# A minibinder interface on an Oceanospirillaceae response regulator

The target is a response regulator, or possibly one domain of it, from an Oceanospirillaceae bacterium. The site spans a largely nonpolar helical face from Phe109 to Gly120, the strand residues Tyr99 and Phe100, the loop residue Asn106, and a charged edge at Asp86 and Lys89. Every structure and binding effect described here is computed, not measured.

Target sequence: MKRSVLIIDDDQFTVEAAREMLAPYYKLFFAIEAKTGLNIALRHKPDLILLDLKMPKLGGFEFIEAYRKAADDEMPFIVMSAHTSDEMKHRADELGVLYFIEKPLNATFLPLAIEAIFEGLDLQKQQGISSKQ

Starting minibinder, 76 residues: MPKEKDVEELKKIFKEIFKGDFKSVKEFLEHADKVLEKFGITTEEFIKYSEANRKELEKEFQGYNFTIMALKKRLQ

The predicted pose of the binder on its target:
Amino acid sequence: MKRSVLIIDDDQFTVEAAREMLAPYYKLFFAIEAKTGLNIALRHKPDLILLDLKMPKLGGFEFIEAYRKAADDEMPFIVMSAHTSDEMKHRADELGVLYFIEKPLNATFLPLAIEAIFEGLDLQKQQGISSKQ
Amino acid sequence: MPKEKDVEELKKIFKEIFKGDFKSVKEFLEHADKVLEKFGITTEEFIKYSEANRKELEKEFQGYNFTIMALKKRLQ
Repeated sequence: MKRSVLIIDDDQFTVEAAREMLAPYYKLFFAIEAKTGLNIALRHKPDLILLDLKMPKLGGFEFIEAYRKAADDEMPFIVMSAHTSDEMKHRADELGVLYFIEKPLNATFLPLAIEAIFEGLDLQKQQGISSKQ
Repeated sequence: MPKEKDVEELKKIFKEIFKGDFKSVKEFLEHADKVLEKFGITTEEFIKYSEANRKELEKEFQGYNFTIMALKKRLQ
């Protein structure tokens, strides 16, 4: 059974690019609004959420906080942003985000990064270590 | 091959690492190992020097963060 990934981004171009890059490897869910994304995440419990930081109404960091208030699990997050700063990376690290991707998405590195993240999570389960490192 | 913090040499290494069409993390890392061996630099040294030059390398190479993350995970 394929691992599942939820992509949350209000930019349809980014969503279509992610679909093209990831559909060969993963079962995909998509949301173009944070509220819809939250409902999908809570209902389907994807193995990973790929999340845009800059969305209308509810930004990506606020989404992570909302998810964690609503669910008692260790949902893995990767975040995307068109602009990267040290402050944003620090905030992401404080929230336990596993990886930070600068947009535009890259067809070579996006699938590789997700594969590496899943491998790391599998190793942590085998060793009995729960870590957001 | 010099093992010092020469950002232009690090750029050459990244350019060589990114040559190819990679279908798995394993394939990427196997290629990266060959490139590092060719340039006479260990994985640990490459990570250290790359992080010291992060802003410049990250700006030039979209694969910078993936490469550093993947190499670090293998050392663990």

Each candidate carries substitutions in the binder and is compared with the baseline, the best design up to that point. The starting design is the first baseline.

## The loop before helix 4 and its neighbours

When glutamine 62 to tyrosine, glycine 63 to serine and phenylalanine 66 to isoleucine are applied, predicted binding weakens sharply, and the pose is uncertain. In the baseline, Gln62 hydrogen-bonds to the target's Asn106 and the backbone of its Pro104. The binder's Phe66 packs against the target's Phe109, Leu112 and Ala113, a patch that isoleucine may cover less well than a flat ring.

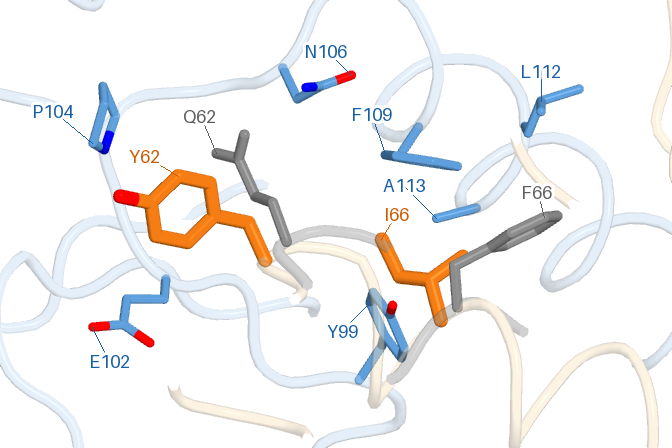
Phenylalanine 66 to isoleucine and glutamine 62 to tyrosine, laid onto the earlier pose near target Asn106 and Phe109, with old side chains gray, new ones orange and target residues blue. Throughout, dashed lines are the polar contacts of just the one model drawn; a bond that most other predictions lack is treated as absent in the text.

The predicted affinity conferred by phenylalanine 28 to leucine, glutamine 62 to glutamate and lysine 73 to methionine trails the baseline's by far, with no reliable pose. The binder's Phe28 and Lys73 only graze the target. Glutamate keeps the shape of Gln62 but cannot donate a hydrogen bond to a backbone carbonyl, which may matter here.

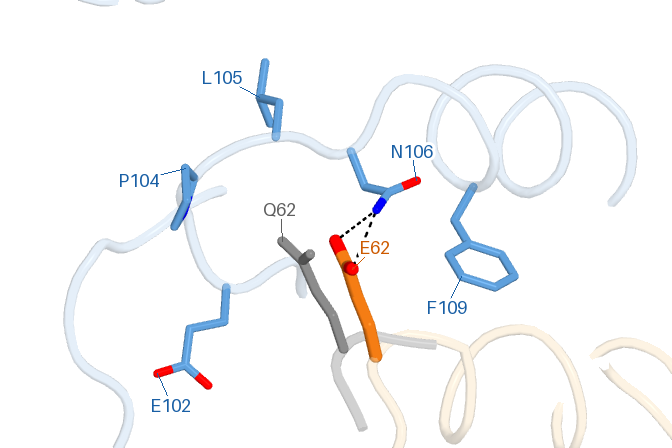
Glutamine 62 to glutamate, with target Glu102, Pro104 and Asn106.

With valine 25 to tryptophan, glutamine 62 to isoleucine and phenylalanine 66 to methionine in place, modelled binding is much weaker and the placement doubtful. The binder's Val25 sits against the target's Leu112, Glu115 and Ala116, where tryptophan may not fit. The amide at 62 and the ring at 66 are also gone.

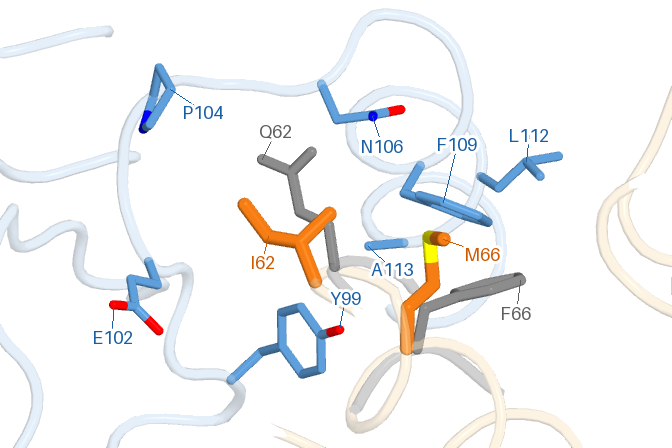
Phenylalanine 66 to methionine and glutamine 62 to isoleucine, laid onto the earlier pose beside target Asn106, Phe109 and Leu112.

The candidate with phenylalanine 22 to tyrosine, lysine 55 to alanine and asparagine 65 to glutamine shows reduced predicted binding and no dependable pose. Of the original residues, only Asn65 makes substantial contact, against the target's Tyr99. A longer amide might disturb that fit.

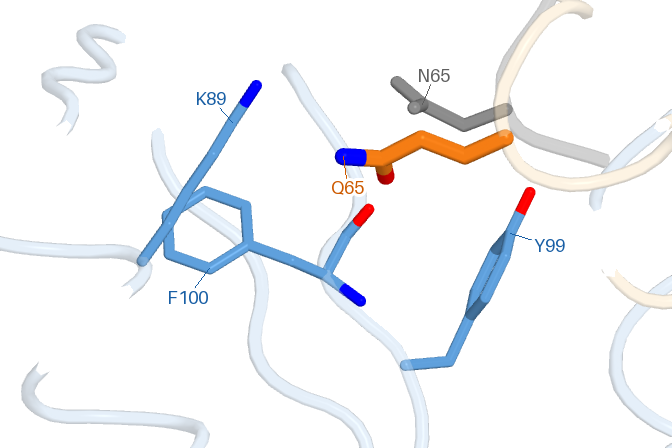
Asparagine 65 to glutamine, with target Lys89, Tyr99 and Phe100.

When glutamine 62 to alanine, asparagine 65 to tyrosine and methionine 69 to tyrosine are introduced, the computed complex is far weaker and its geometry unresolved. The binder's Asn65 and Met69 both rest on the target's Tyr99, with Met69 also reaching Ala113 and Ala116. Two added rings could crowd this area, while alanine removes the hydrogen-bonding side chain at 62.

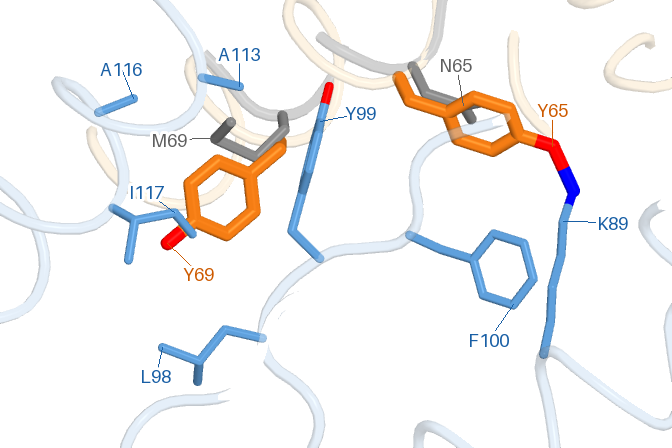
Methionine 69 and asparagine 65, each changed to tyrosine, with target Tyr99, Ala113 and Ala116.

Here glutamine 62 to asparagine, phenylalanine 66 to histidine and lysine 73 to tyrosine greatly lower predicted binding, leaving the pose in doubt. Asparagine may be too short to reach the partners of Gln62, and histidine brings a polar ring to the target's nonpolar patch.

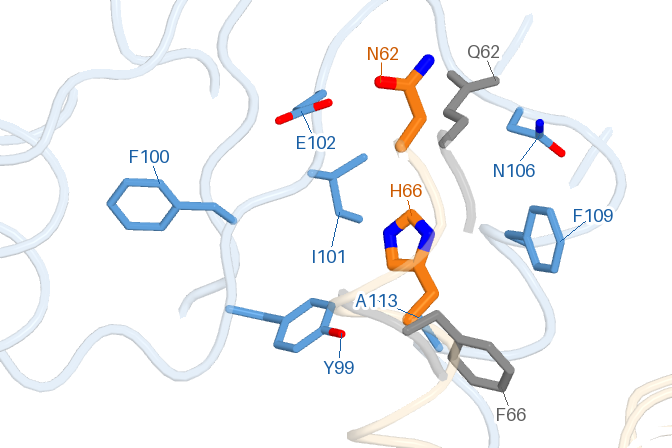
Phenylalanine 66 to histidine and glutamine 62 to asparagine, with target Tyr99, Asn106 and Phe109.

## Helix 3 and the charged edge

When lysine 23 to methionine, glutamate 58 to glutamine and glycine 63 to alanine are applied, contact with the target should weaken greatly, and no reliable pose emerges. The binder's Glu58 forms a salt bridge with the target's Lys89, which neutral glutamine cannot reproduce. Alanine at 63 also adds bulk beside the target's Phe109.

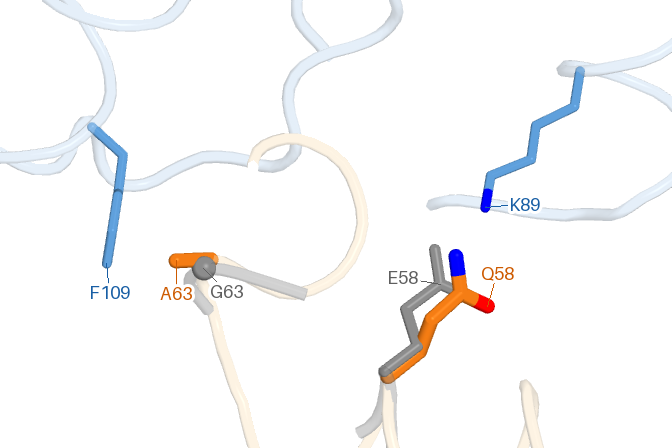
Glutamate 58 to glutamine and glycine 63 to alanine, laid onto the earlier pose with target Lys89 and Phe109.

The computed affinity conferred by glutamate 58 to asparagine, glutamine 62 to methionine and asparagine 65 to glycine trails that of the baseline. Asn58 trades the salt bridge for a hydrogen bond to the target's Glu102. Met62 still packs on the target's Asn106 but makes no hydrogen bonds, and Gly65 scarcely reaches Tyr99. The new bond apparently does not repay these losses.

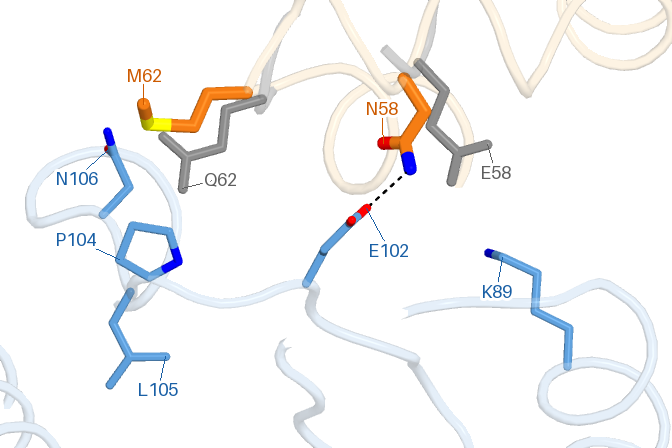
Glutamine 62 to methionine and glutamate 58 to asparagine, with target Lys89, Glu102 and Asn106.

With phenylalanine 22 to tyrosine, lysine 23 to histidine and glutamate 58 to methionine in place, predicted binding is weaker than the baseline's. Tyr22 packs more fully on the target's Leu112, while His23, like the lysine, only brushes it. Met58 makes slight contact with the target's Thr84 and Glu102. Losing the Lys89 salt bridge probably outweighs both the added packing and any relief of repulsion from Glu102.

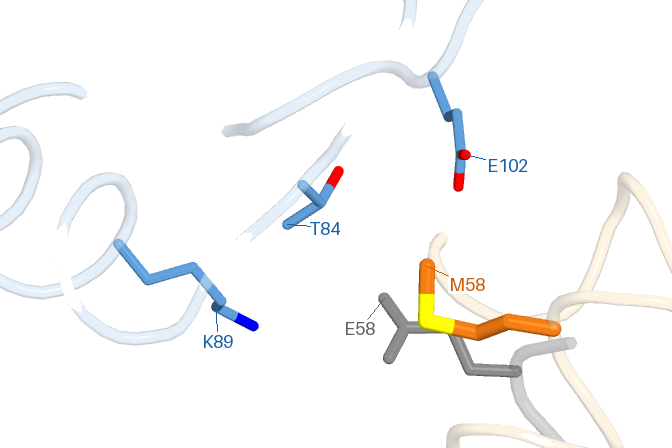
Glutamate 58 to methionine, with target Thr84, Lys89 and Glu102.

The candidate with lysine 55 to valine, glutamate 58 to glycine and asparagine 65 to alanine shows much reduced modelled binding, with uncertain placement. It gives up the charge facing the target's Lys89 and shortens the side chain on Tyr99. Glycine and valine may also destabilize the binder's helix 3.

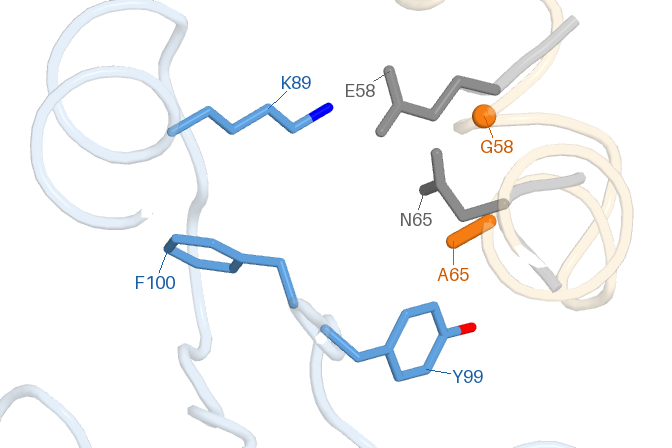
Asparagine 65 to alanine and glutamate 58 to glycine, with target Lys89 and Tyr99.

## Helix 4 and the target's helical face

When isoleucine 17 to methionine, phenylalanine 28 to tyrosine and lysine 73 to glutamine are introduced, the predicted complex is far tighter, and this candidate becomes the baseline. Lys73 only skims the target, whereas Gln73 hydrogen-bonds to the backbone of the target's Ala116 and packs on Gly120. The binder's Met69 shifts from Ala116 to Ile117, and its Lys55 now forms a salt bridge with the target's Asp86.

Neither Met17 nor Tyr28 holds a steady contact. An amide meeting exposed backbone is therefore the most visible explanation, although no candidate isolates it.

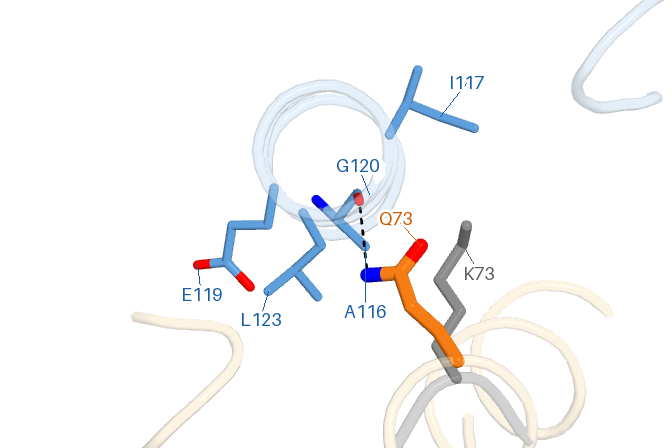
Lysine 73 to glutamine, with target Ala116, Ile117 and Gly120.

Here lysine 55 to leucine, phenylalanine 66 to tyrosine and methionine 69 to glutamate sharply lower computed binding, and the pose is unreliable. Leucine cannot pair with the target's Asp86. Glutamate puts a charge where Met69 packs on the target's Tyr99, Ala113 and Ile117, and burying it would probably be costly.

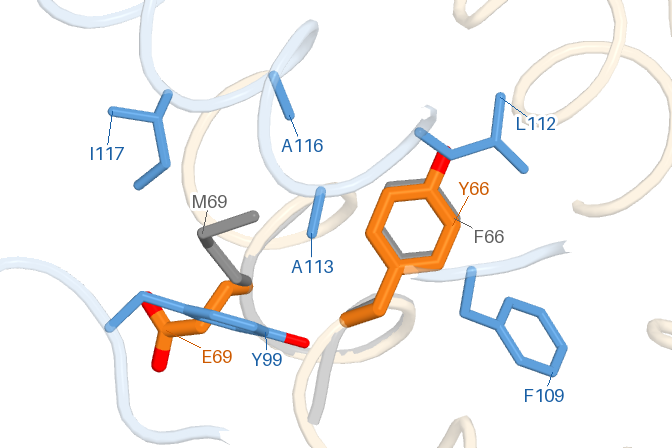
Phenylalanine 66 to tyrosine and methionine 69 to glutamate, laid onto the earlier pose with target Tyr99, Phe109 and Ile117.

When glutamate 58 to leucine, asparagine 65 to aspartate and phenylalanine 66 to tyrosine are applied, predicted binding falls steeply, without a settled pose. The charge that pairs with the target's Lys89 disappears, and a new one replaces the amide against Tyr99. The hydroxyl of Tyr66 may also lack room or a partner on the nonpolar patch.

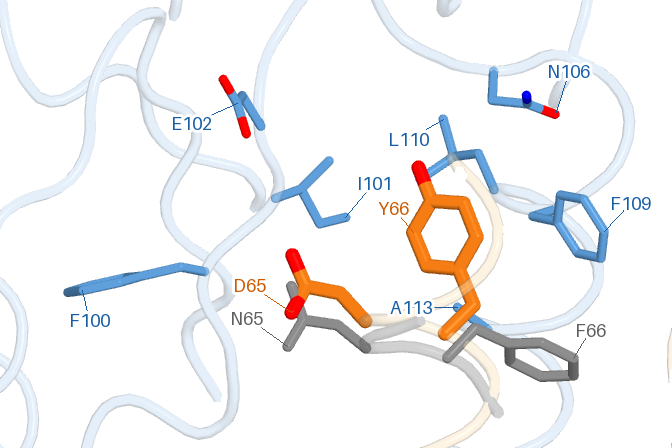
Phenylalanine 66 to tyrosine and asparagine 65 to aspartate, with target Phe100, Phe109 and Ala113.

The expected affinity conferred by phenylalanine 22 to histidine, glutamate 58 to arginine and glutamine 73 to phenylalanine falls far below the baseline's, and the placement is unclear. Arginine could turn attraction to the target's Lys89 into repulsion. A phenyl ring at 73 cannot hydrogen-bond to the target's Ala116 backbone.

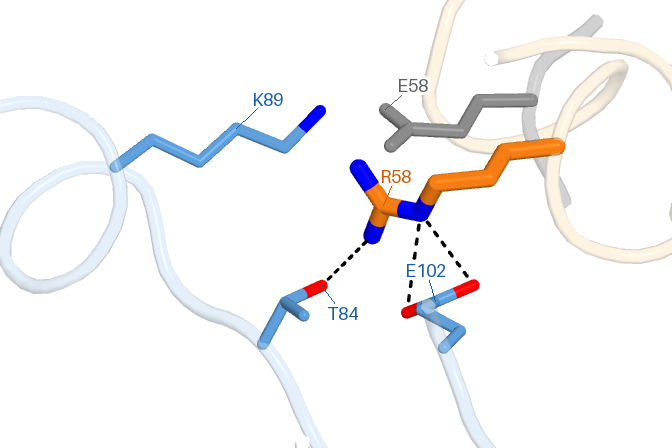
Glutamate 58 to arginine, with target Thr84, Lys89 and Glu102.

With glycine 63 to asparagine, phenylalanine 66 to methionine and glutamine 73 to arginine in place, modelled binding is much weaker, with no trustworthy pose. Both positions 63 and 66 face the target's Phe109, so its surroundings change considerably. Arginine can donate hydrogen bonds but, like the original lysine, may be too long for the Ala116 contact.

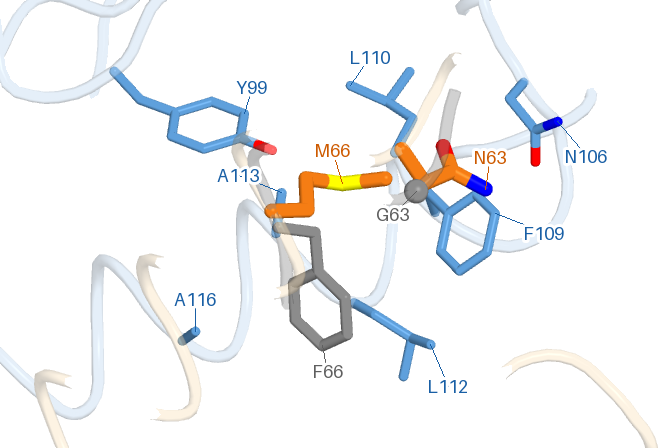
Phenylalanine 66 to methionine and glycine 63 to asparagine, laid onto the earlier pose with target Asn106, Phe109 and Leu112.

The candidate with phenylalanine 22 to isoleucine, lysine 55 to alanine and phenylalanine 66 to methionine shows greatly reduced predicted binding and an uncertain pose. Alanine cannot keep the salt bridge to the target's Asp86. Methionine at 66 again accompanies a large loss, suggesting that nonpolar character alone does not replace the ring.

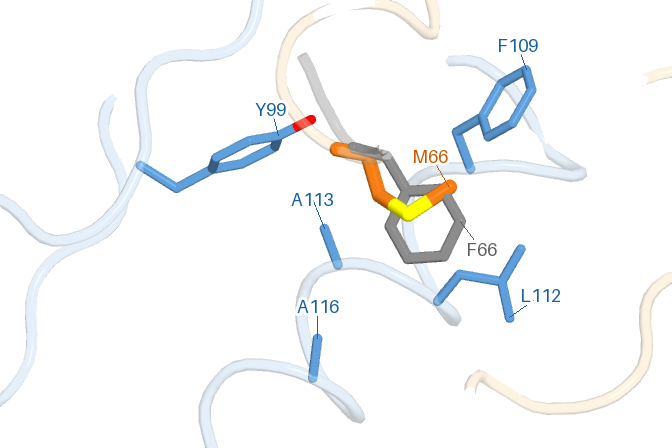
Phenylalanine 66 to methionine, with target Phe109, Leu112 and Ala113.

When serine 24 to aspartate, tyrosine 28 to arginine and glutamine 73 to tryptophan are introduced, the computed complex is far weaker and poorly defined. Aspartate places a negative charge where Ser24 grazes the target's Glu115. Tryptophan may be too bulky to sit against the target's Gly120 as Gln73 does.

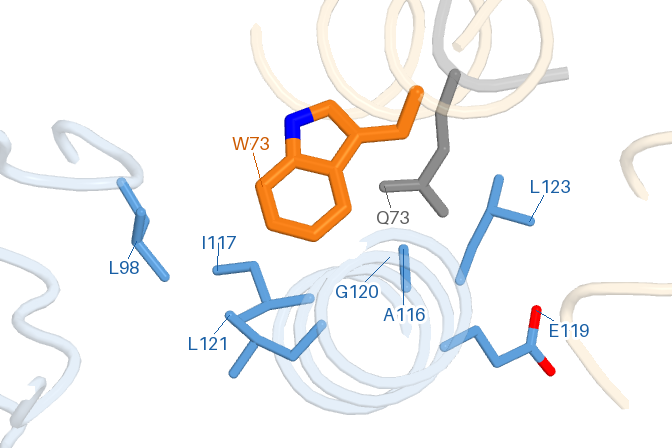
Glutamine 73 to tryptophan, with target Ala116, Ile117 and Gly120.

## The contacts around target Phe109

Here methionine 1 to asparagine, phenylalanine 18 to glutamate and histidine 31 to asparagine raise predicted binding, and this candidate becomes the baseline. Glu18 packs on the target's Phe109, as Phe18 does in the previous design, and the binder's Tyr28 now joins it. Positions 1 and 31 have no steady target contact before or after. The added packing may help, but the contacts do not reveal which substitution is responsible.

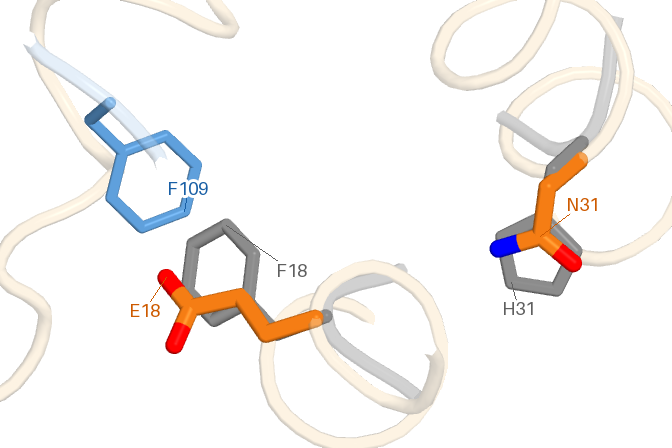
Phenylalanine 18 to glutamate and histidine 31 to asparagine, with target Phe109.

When arginine 54 to aspartate, glutamine 62 to tryptophan and phenylalanine 66 to serine are applied, binding is expected to weaken greatly, and the pose is unresolved. The binder's Arg54 forms a salt bridge with the target's Asp86, which aspartate would likely repel. Tryptophan removes the amide bonded to the target's Asn106, and serine is too small to cover the patch around Phe109.

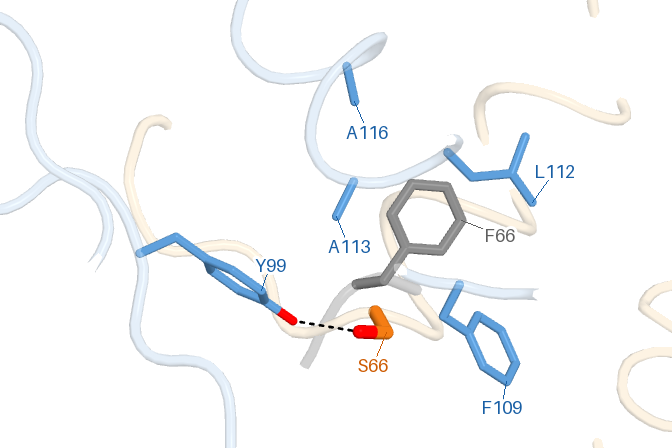
Phenylalanine 66 to serine, with target Phe109, Leu112 and Ala113.

## The whole interface

The best design carries isoleucine 17 to methionine, phenylalanine 28 to tyrosine and lysine 73 to glutamine, together with methionine 1 to asparagine, phenylalanine 18 to glutamate and histidine 31 to asparagine. Its predicted binding far exceeds the starting design's, and its interface is modelled with confidence.

Final sequence: NPKEKDVEELKKIFKEMEKGDFKSVKEYLENADKVLEKFGITTEEFIKYSEANRKELEKEFQGYNFTIMALKQRLQ

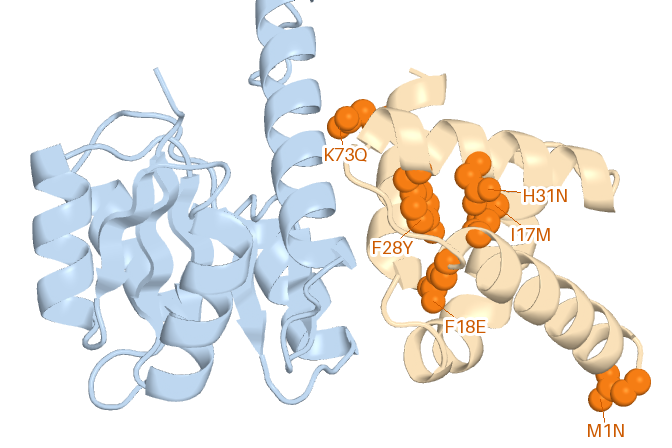
The final complex, with the target pale blue, the binder pale orange and side chains that differ from the start as orange spheres.

Because substitutions always come in groups, the preference at each position is an inference. The predictions favor a nonpolar core: binder Phe66 on the target's Phe109, Leu112 and Ala113, flexible Met69 on Tyr99 and Ile117, and compact Val25 on Leu112, Glu115 and Ala116. The binder's Glu18 and Tyr28 add packing on Phe109, so position 18 need not be aromatic.

Around this core, the predictions favor neutral amides of the right length: binder Gln62 bonded to the target's Asn106, Asn65 against Tyr99, and Gln73 bonded to the Ala116 backbone. At the edge they favor complementary charges, with binder Arg54 and Lys55 facing the target's Asp86, and Glu58 facing its Lys89.

Every candidate that replaces the binder's Glu58, Gly63, Gln62, Asn65 or Phe66 is predicted to bind less well, even when the change is conservative. The predictions also argue against bulky rings at binder positions 25, 69 and 73, a charge at 69, and removing or reversing the charges that meet the target's Asp86 and Lys89.